A tryptophan on a strand, with arginines nearby, marks this binding site on the bacterial N-glycosidase YbiA. The binder is a helical miniprotein of 70 residues.

Target sequence: MTIYFYGADEVPYGCFSNFSAHGFDLDGVWWPTSEHYFQAQKFAGTRHADAVRRARTPLRAAEVGRDTSKPLRRDWERVKDDVMRRGVAAKFRAHTDIREVLLATGDEEIVEDTTTDHYWGRGRSGNGKNMLGKILMRTRSRLRDGVQ

Starting binder: EEPAIQLIKAALRAETAAGFRRIFVELVSDYGPALSRLHRSEPALFKRFMKAYGKEAKQYDKEEAEKLAQ

Here is the predicted structure of the unmutated complex.
């Protein structure tokens, strides 16, 4: 069976969304959502990262993070998967309730059901790479095995 | 009492979305390091704040989407 998630307020799987309000500490900085963390790392080491962190909502963080007038870190395409993995892992380590939801999915496939993102989700075609779903499944596996 | 705790309590008492938003920005902008410590030291209060934040964030995005549709 395949588990589809989309909106952050859906029950029980809305917590898989990067927009869910499950804040966490990572590298000594508190992040309101994993979306804030992910988008901020595009500008790591500059004042633009702080502008993203200060965004009122995860949607606003994503909008600031997509602003092409700001210099993207040179290695972004190389590190973006690890950035997502670190943020997702920290989020699920910080919150026992959503950790339990993730572990309860057993070995089922997890898919982000978005129409606009063929890399992180399934996209409109249904054949997207689903990298967020893959990272969630890897995080599930590591939590089950006690590996960090 | 730590200033970040006072601000979180004020945010939970805010009567308007504008009041809550103003306090949230101050917390994130001026008390970021303290928020990391507060998550560990006052987890119940922090959970209440994050739940309130999630509701406000959703309402804000809904209002912005409605403005763009008009």
């Amino acid at each position: 069976m395949t588990i589809y998630f989309y909106g952050a307020d859906e029950v029980p799987y809305g917590c898989f969304s990067n927009f869910s309000a499950h804040g966490f500490d990572l590298d000594g900085v508190w992040w309101p959502t994993s979306e804030h963390y992910f988008q901020a790392q595009k500008f790591a080491g500059t004042r633009h990262a702080d502008a993203v962190r200060r965004a009122r909502t995860p949607l606003r963080a994503a909008e600031v993070g997509r602003d092409t007038s700001k210099p993207l870190r040179r290695d972004w395409e190389r590190v973006k998967d690890d950035v997502m993995r670190r943020g997702v892992a920290a989020k699920f380590r910080a919150h026992t309730d959503i950790r339990e939801v993730l572990l309860a999915t057993g070995d089922e496939e997890i898919v982000e059901d978005t129409t606009t993102d063929h890399y992180w989700g399934r996209g409109r075609s249904g054949n997207g790479k689903n990298m967020l779903g893959k990272i969630l499944m890897r995080t599930r596996s590591r939590l089950r095995d006690g590996v960090q | 009492e730590e200033p970040a705790i006072q601000l979180i309590k004020a945010a939970l008492r805010a009567e308007t979305a504008a009041g809550f938003r103003r306090i949230f920005v101050e917390l994130v902008s001026d008390y970021g390091p303290a928020l990391s410590r507060l998550h560990r030291s006052e987890p119940a209060l922090f959970k209440r704040f994050m739940k309130a934040y999630g509701k406000e964030a959703k309402q804000y995005d809904k209002e912005e989407a409605e403005k763009l549709a008009q």

All structures and outcomes here are computed from models of the interface, not measured. The binder's second and third helices lie across the target's Trp30 and Pro32 and extend to its Arg53 to Leu59 segment. The starting binder is the first running best.

## Design 1: H39F

Can phenylalanine stand in for His39 in binder helix 2?

Prediction: H39F is computed to be unfavorable. Histidine rests against target Ala94 and His95, whereas the variant has no reliable placement. Phenylalanine keeps a ring but cannot hydrogen bond, so polarity may matter here.

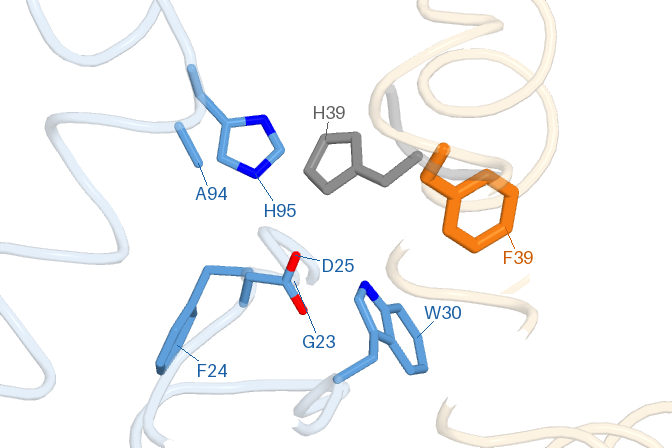
H39F near target Trp30, Ala94 and His95, with the old side chain gray, the new one orange and target residues blue. Only one of the repeated predictions is pictured each time, with dashes for its possible hydrogen bonds; the discussion ignores those that don't recur across predictions.

## Design 2: G54P

What happens when proline replaces Gly54 in binder helix 3?

Prediction: G54P is computed to be strongly unfavorable. Glycine only grazes target Ala21, and the variant's position is uncertain. Proline lacks a backbone amide hydrogen and probably disrupts the helix.

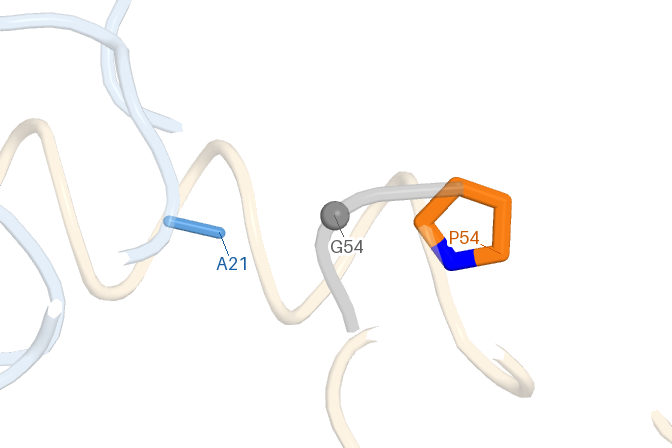
G54P overlaid on the earlier pose, beside target Ala21.

## Design 3: E56W

How does tryptophan fare in place of Glu56 in binder helix 3?

Prediction: The substitution is computed to be highly unfavorable. Glu56 has no lasting target contact and the variant cannot be placed confidently, so contacts do not explain the loss.

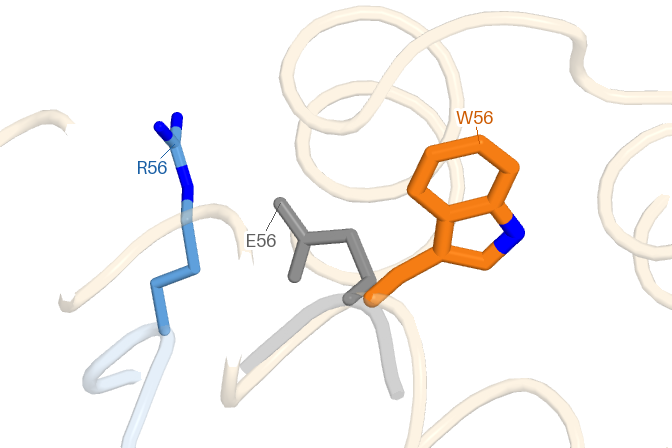
E56W overlaid on the earlier pose, with target Arg56.

## Design 4: R40H and G54M

What follows from pairing R40H in helix 2 with G54M in helix 3?

Prediction: Together they are computed to be unfavorable. Neither original residue has much contact with the target, and the new arrangement is uncertain. Methionine might crowd target Ala21, but the two effects cannot be separated.

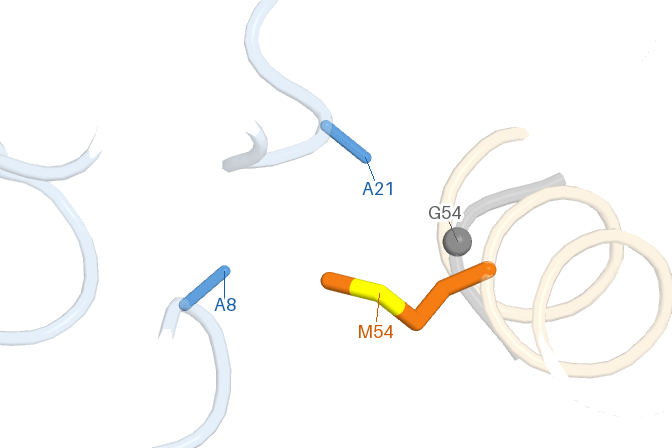
G54M with target Ala8 and Ala21.

## Design 5: D61S

Can serine do the job of Asp61 in binder helix 3?

Prediction: D61S is computed to be strongly unfavorable. Aspartate hydrogen bonds to target Thr57 and lies against both it and Leu59; with serine, no dependable complex emerges. A shorter, neutral side chain may be a poorer partner for the threonine hydroxyl.

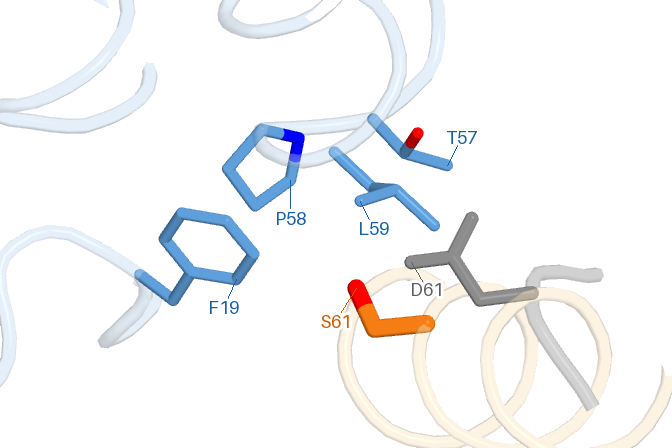
D61S near target Thr57, Pro58 and Leu59.

## Design 6: F24L and F46K

What if binder Phe24 in helix 2 becomes leucine and Phe46 in helix 3 becomes lysine?

Prediction: This pair is computed to be very unfavorable. The rings originally meet target Pro32 and Trp30, respectively, and the variant's placement is unresolved. Lost nonpolar packing is a likely cause, though either substitution could be responsible.

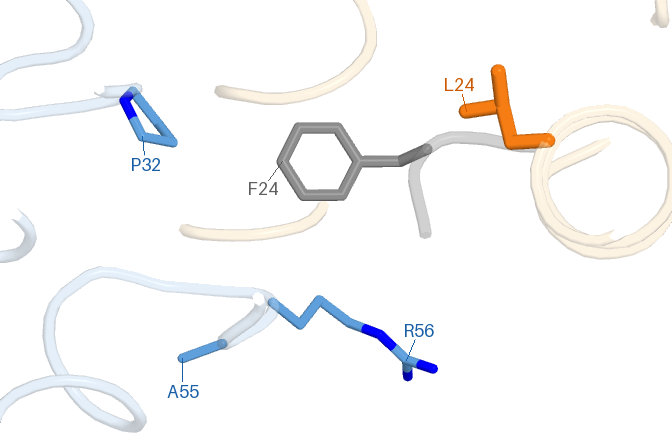
F24L overlaid on the earlier pose, near target Pro32 and Arg56.

## Design 7: S36D and D61S

How does D61S fare alongside S36D in helix 2?

Prediction: The combination is computed to be strongly unfavorable. Binder Ser36 and Asp61 hydrogen bond to target Asp25 and Thr57, respectively, while the variant has no trustworthy pose. Asp36 might repel Asp25, but D61S already causes a large loss alone.

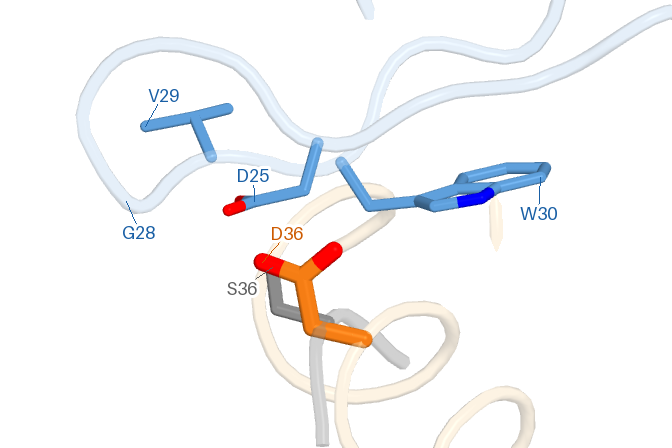
S36D overlaid on the earlier pose, near target Asp25 and Trp30.

## Design 8: V28D

What does aspartate do in place of Val28 in binder helix 2?

Prediction: V28D is computed to be highly unfavorable. Valine nestles against target Trp30 and Arg53, with a backbone hydrogen bond to the latter. The variant is not reliably positioned, plausibly because burying a charge here is costly.

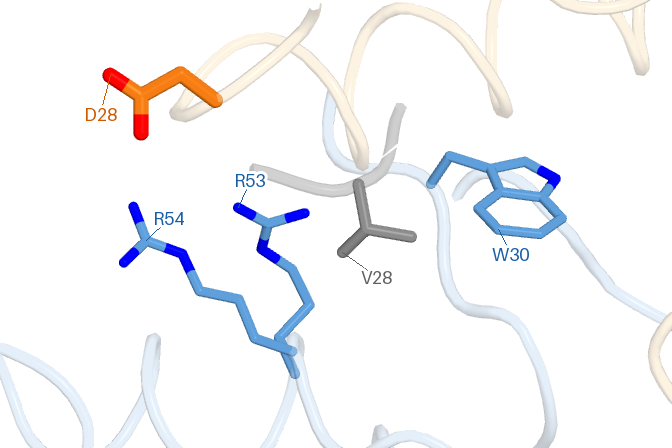
V28D overlaid on the earlier pose, with target Trp30, Arg53 and Arg54.

## Design 9: H39Q

Can glutamine stand in for His39 in binder helix 2?

Prediction: H39Q is computed to be strongly favorable and becomes the running best. Where histidine leans on target Ala94 and His95, glutamine hydrogen bonds to Trp30, His95 and the Gly23 backbone. Its flexible amide, both donor and acceptor, seems to reach partners that a rigid ring cannot.

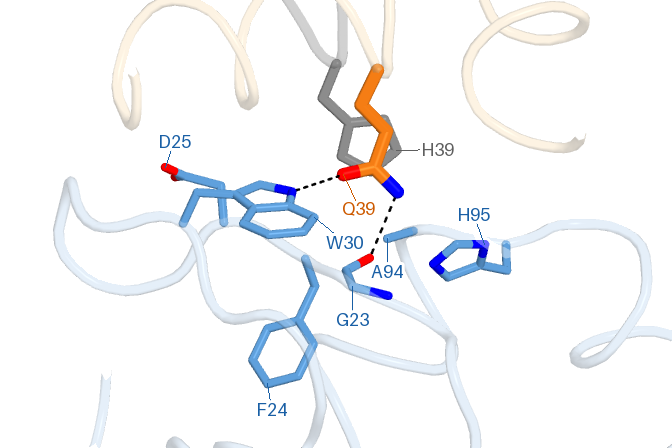
H39Q among target Gly23, Trp30, Ala94 and His95.

## Design 10: E1D and Y53H

With Gln39 carried forward, what comes of E1D at the binder's amino terminus plus Y53H in helix 3?

Prediction: The pair is computed to be very unfavorable. Tyr53 lies along target Arg56 and hydrogen bonds to its backbone; the variant's pose is uncertain. Glu1 has no steady contact, which makes Y53H the likelier cause without isolating it.

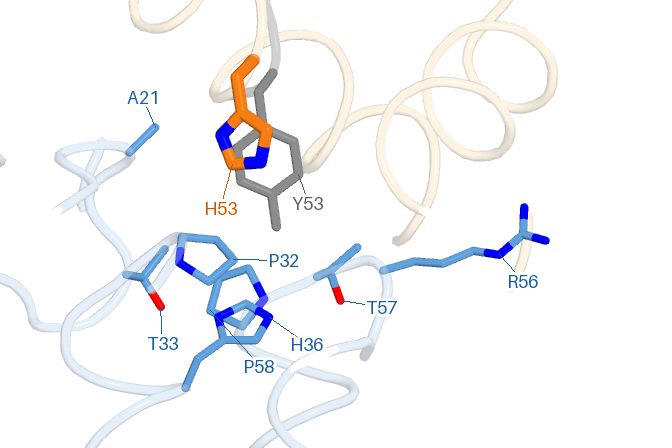
Y53H overlaid on the earlier pose, near target Pro32, Arg56 and Pro58.

## Design 11: Y53Q

Does glutamine suit the place of binder Tyr53?

Prediction: Y53Q is computed to be strongly unfavorable. Tyrosine's grip on target Arg56 gives way to an unresolved interface. Both glutamine and histidine can hydrogen bond, so tyrosine's reach and broad ring probably matter.

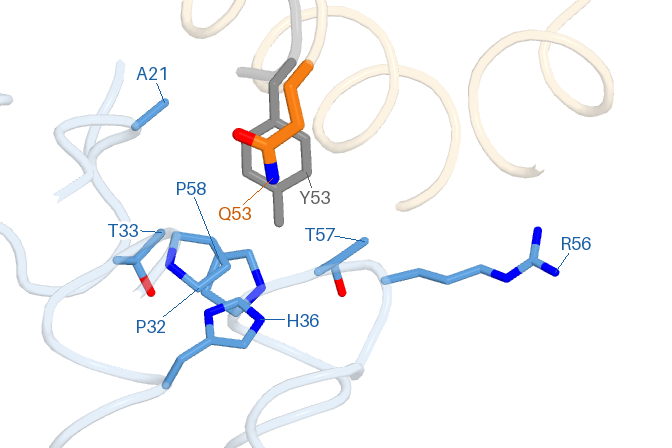
Y53Q overlaid on the earlier pose, near target Pro32, Arg56 and Pro58.

## Design 12: A57R

What happens when Ala57 in binder helix 3 becomes arginine?

Prediction: The effect is computed to be highly unfavorable. Alanine's methyl group sits against target Thr57, and the variant lacks a dependable placement. There may be too little room for a long, charged side chain.

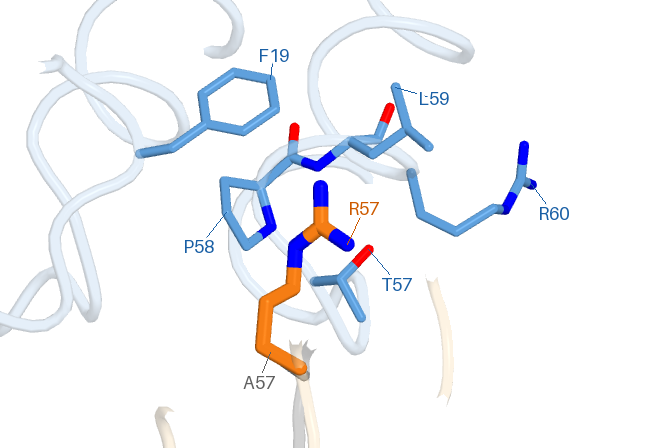
A57R overlaid on the earlier pose, near target Thr57, Leu59 and Arg60.

## Design 13: F46I

Can isoleucine take over from Phe46 in binder helix 3?

Prediction: F46I is computed to be strongly unfavorable. Phenylalanine contacts target Trp30, but isoleucine meets Val11 instead, suggesting that the binder has shifted. Hydrophobicity alone apparently cannot replace contact between aromatic rings.

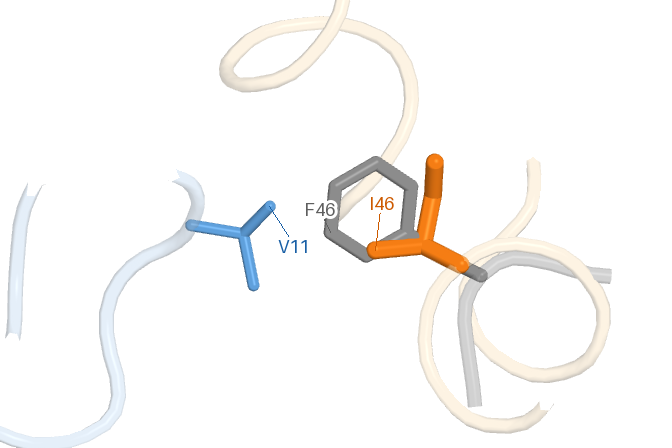
F46I beside target Val11, with the old binder overlaid on the new pose.

## Design 14: V25E and S29D

What do two acidic substitutions in helix 2, V25E and S29D, bring?

Prediction: They are computed to be favorable, and both join Gln39 in the running best. Asp29 settles against target Arg54, which serine only brushes. Glu25, like valine, just skims target Arg56, and binder Tyr53 loses its packing on that arginine. Complementary charge is a plausible explanation, though neither substitution is tested alone.

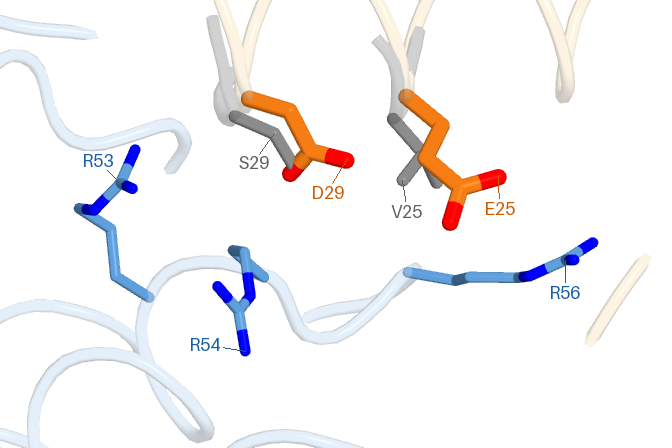
S29D and V25E with target Arg53, Arg54 and Arg56.

## Design 15: Q39H and Y60D

What if histidine returns to binder position 39 while Tyr60 in helix 3 becomes aspartate?

Prediction: The result is computed to be very unfavorable. Histidine touches target Ala94 and bonds to its backbone, giving up glutamine's hydrogen bonds to Gly23, Trp30 and His95. Asp60 keeps tyrosine's contact with target Thr57 but loses Arg56. Design 9 suggests that Q39H contributes; the share of Y60D is unknown.

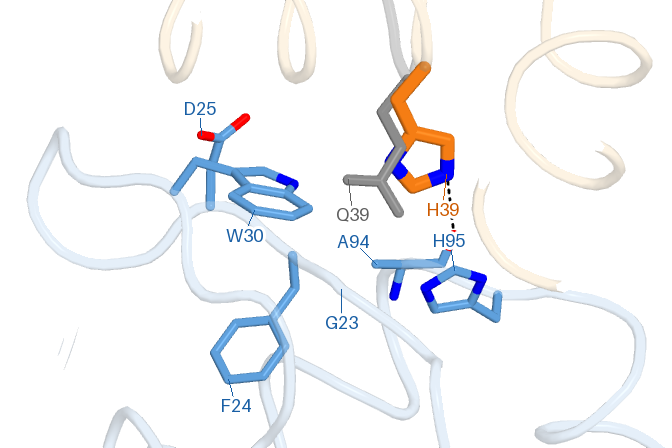
Q39H among target Gly23, Trp30, Ala94 and His95.

## Design 16: S36W and Y60W

How do tryptophans fare in place of binder Ser36 and Tyr60?

Prediction: Jointly they are computed to be strongly unfavorable. Trp36 touches target Asp25 and Gly28 but lacks serine's hydrogen bond to Asp25, while Trp60 retains contact with target Arg56 and Thr57. The lost bond or added bulk may outweigh a new salt bridge from binder Arg40 to Asp25.

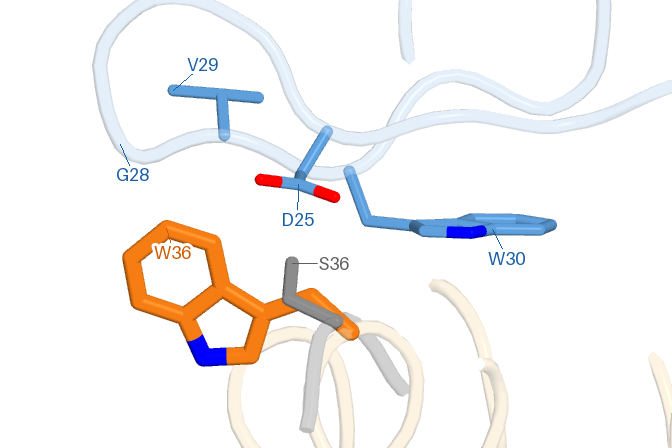
S36W near target Asp25, Gly28 and Trp30.

## Design 17: R21I

What happens when isoleucine replaces Arg21 in binder helix 2?

Prediction: R21I is computed to be favorable and is carried forward. Arg21 has no stable contact in the running best, whereas isoleucine packs against target Arg56, perhaps also relieving repulsion between positive charges. Binder Glu25, Ser36 and Met50 gain packing on target Arg56, Trp30 and Pro32, respectively, while Ser36, Tyr53 and Tyr60 lose theirs on target Asp25, Pro32 and Thr57.

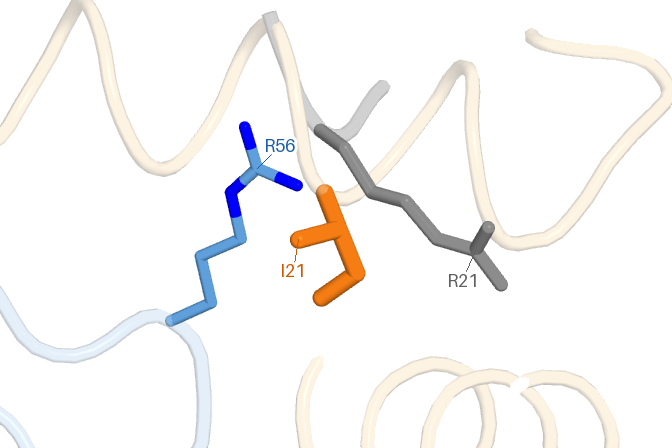
R21I beside target Arg56.

## Design 18: M50L

Can leucine do the job of Met50 in binder helix 3?

Prediction: M50L is computed to be roughly neutral, so the running best keeps methionine. Leucine retains target Trp30 but not Ala21 or Pro32, and binder Val28 and Ser36 lose packing on target Arg54 and Trp30, respectively. A nonpolar contact from position 50 to Trp30 may be enough.

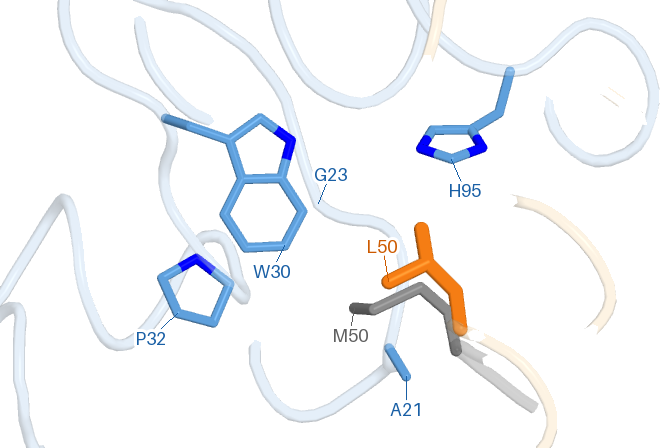
M50L near target Ala21, Trp30 and Pro32.

## Design 19: I21F and S36N

What follows from combining I21F and S36N in helix 2?

Prediction: The pair is computed to be unfavorable. Phe21 still meets target Arg56, and Asn36 touches target Asp25 and Trp30 without serine's hydrogen bond to Asp25. Binder Tyr53 trades target Pro58 for Pro32 and Tyr60 regains Thr57, while binder Val28 and Met50 lose target Arg54 and Pro32. The missing bond may matter, but neither substitution is isolated.

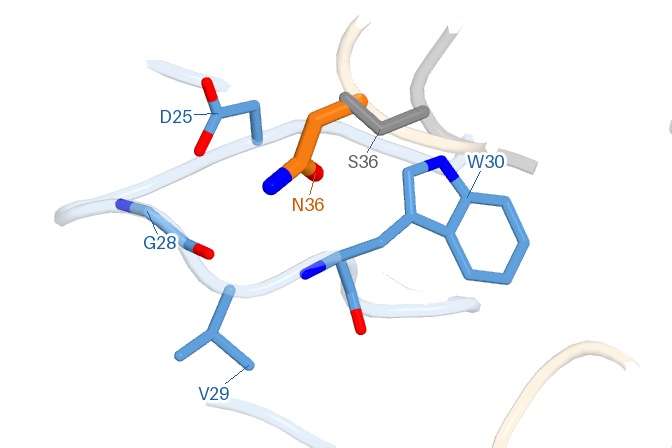
S36N near target Asp25 and Trp30.

## What the target wants

The best overall is design 17, carrying R21I, V25E, S29D and H39Q, and it is computed to be far more favorable than the start.

Final binder: EEPAIQLIKAALRAETAAGFIRIFEELVDDYGPALSRLQRSEPALFKRFMKAYGKEAKQYDKEEAEKLAQ

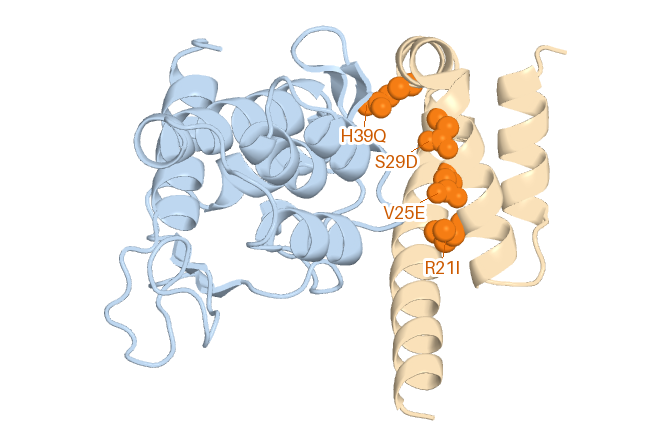
The final complex, with the target pale blue, the binder pale orange and side chains that differ from the start as orange spheres.

Around target Trp30, the predictions favor nonpolar cover from binder Phe24, Leu35, Phe46 and Met50. Position 46 appears to need its aromatic ring, while position 50 accepts leucine. At the polar edge they favor glutamine at 39, bonded to target Gly23, Trp30 and His95. A small hydrogen-bonding serine at 36 also seems to suit target Asp25, although it is never changed alone.

Along the target's arginine-rich segment, the predictions favor packing combined with complementary charge. Binder Ile21, Tyr53 and Tyr60 surround target Arg56, and in the final model Glu25 and Asp29 form salt bridges with target Arg56 and Arg54. Nonpolar Val28 sits beside these arginines, while small Ala57 and hydrogen-bonding Asp61 meet target Thr57.

The predictions argue against aspartate at binder position 28, rings at 39, shorter replacements for Tyr53 or Asp61, proline at 54, tryptophan at 56 and arginine at 57.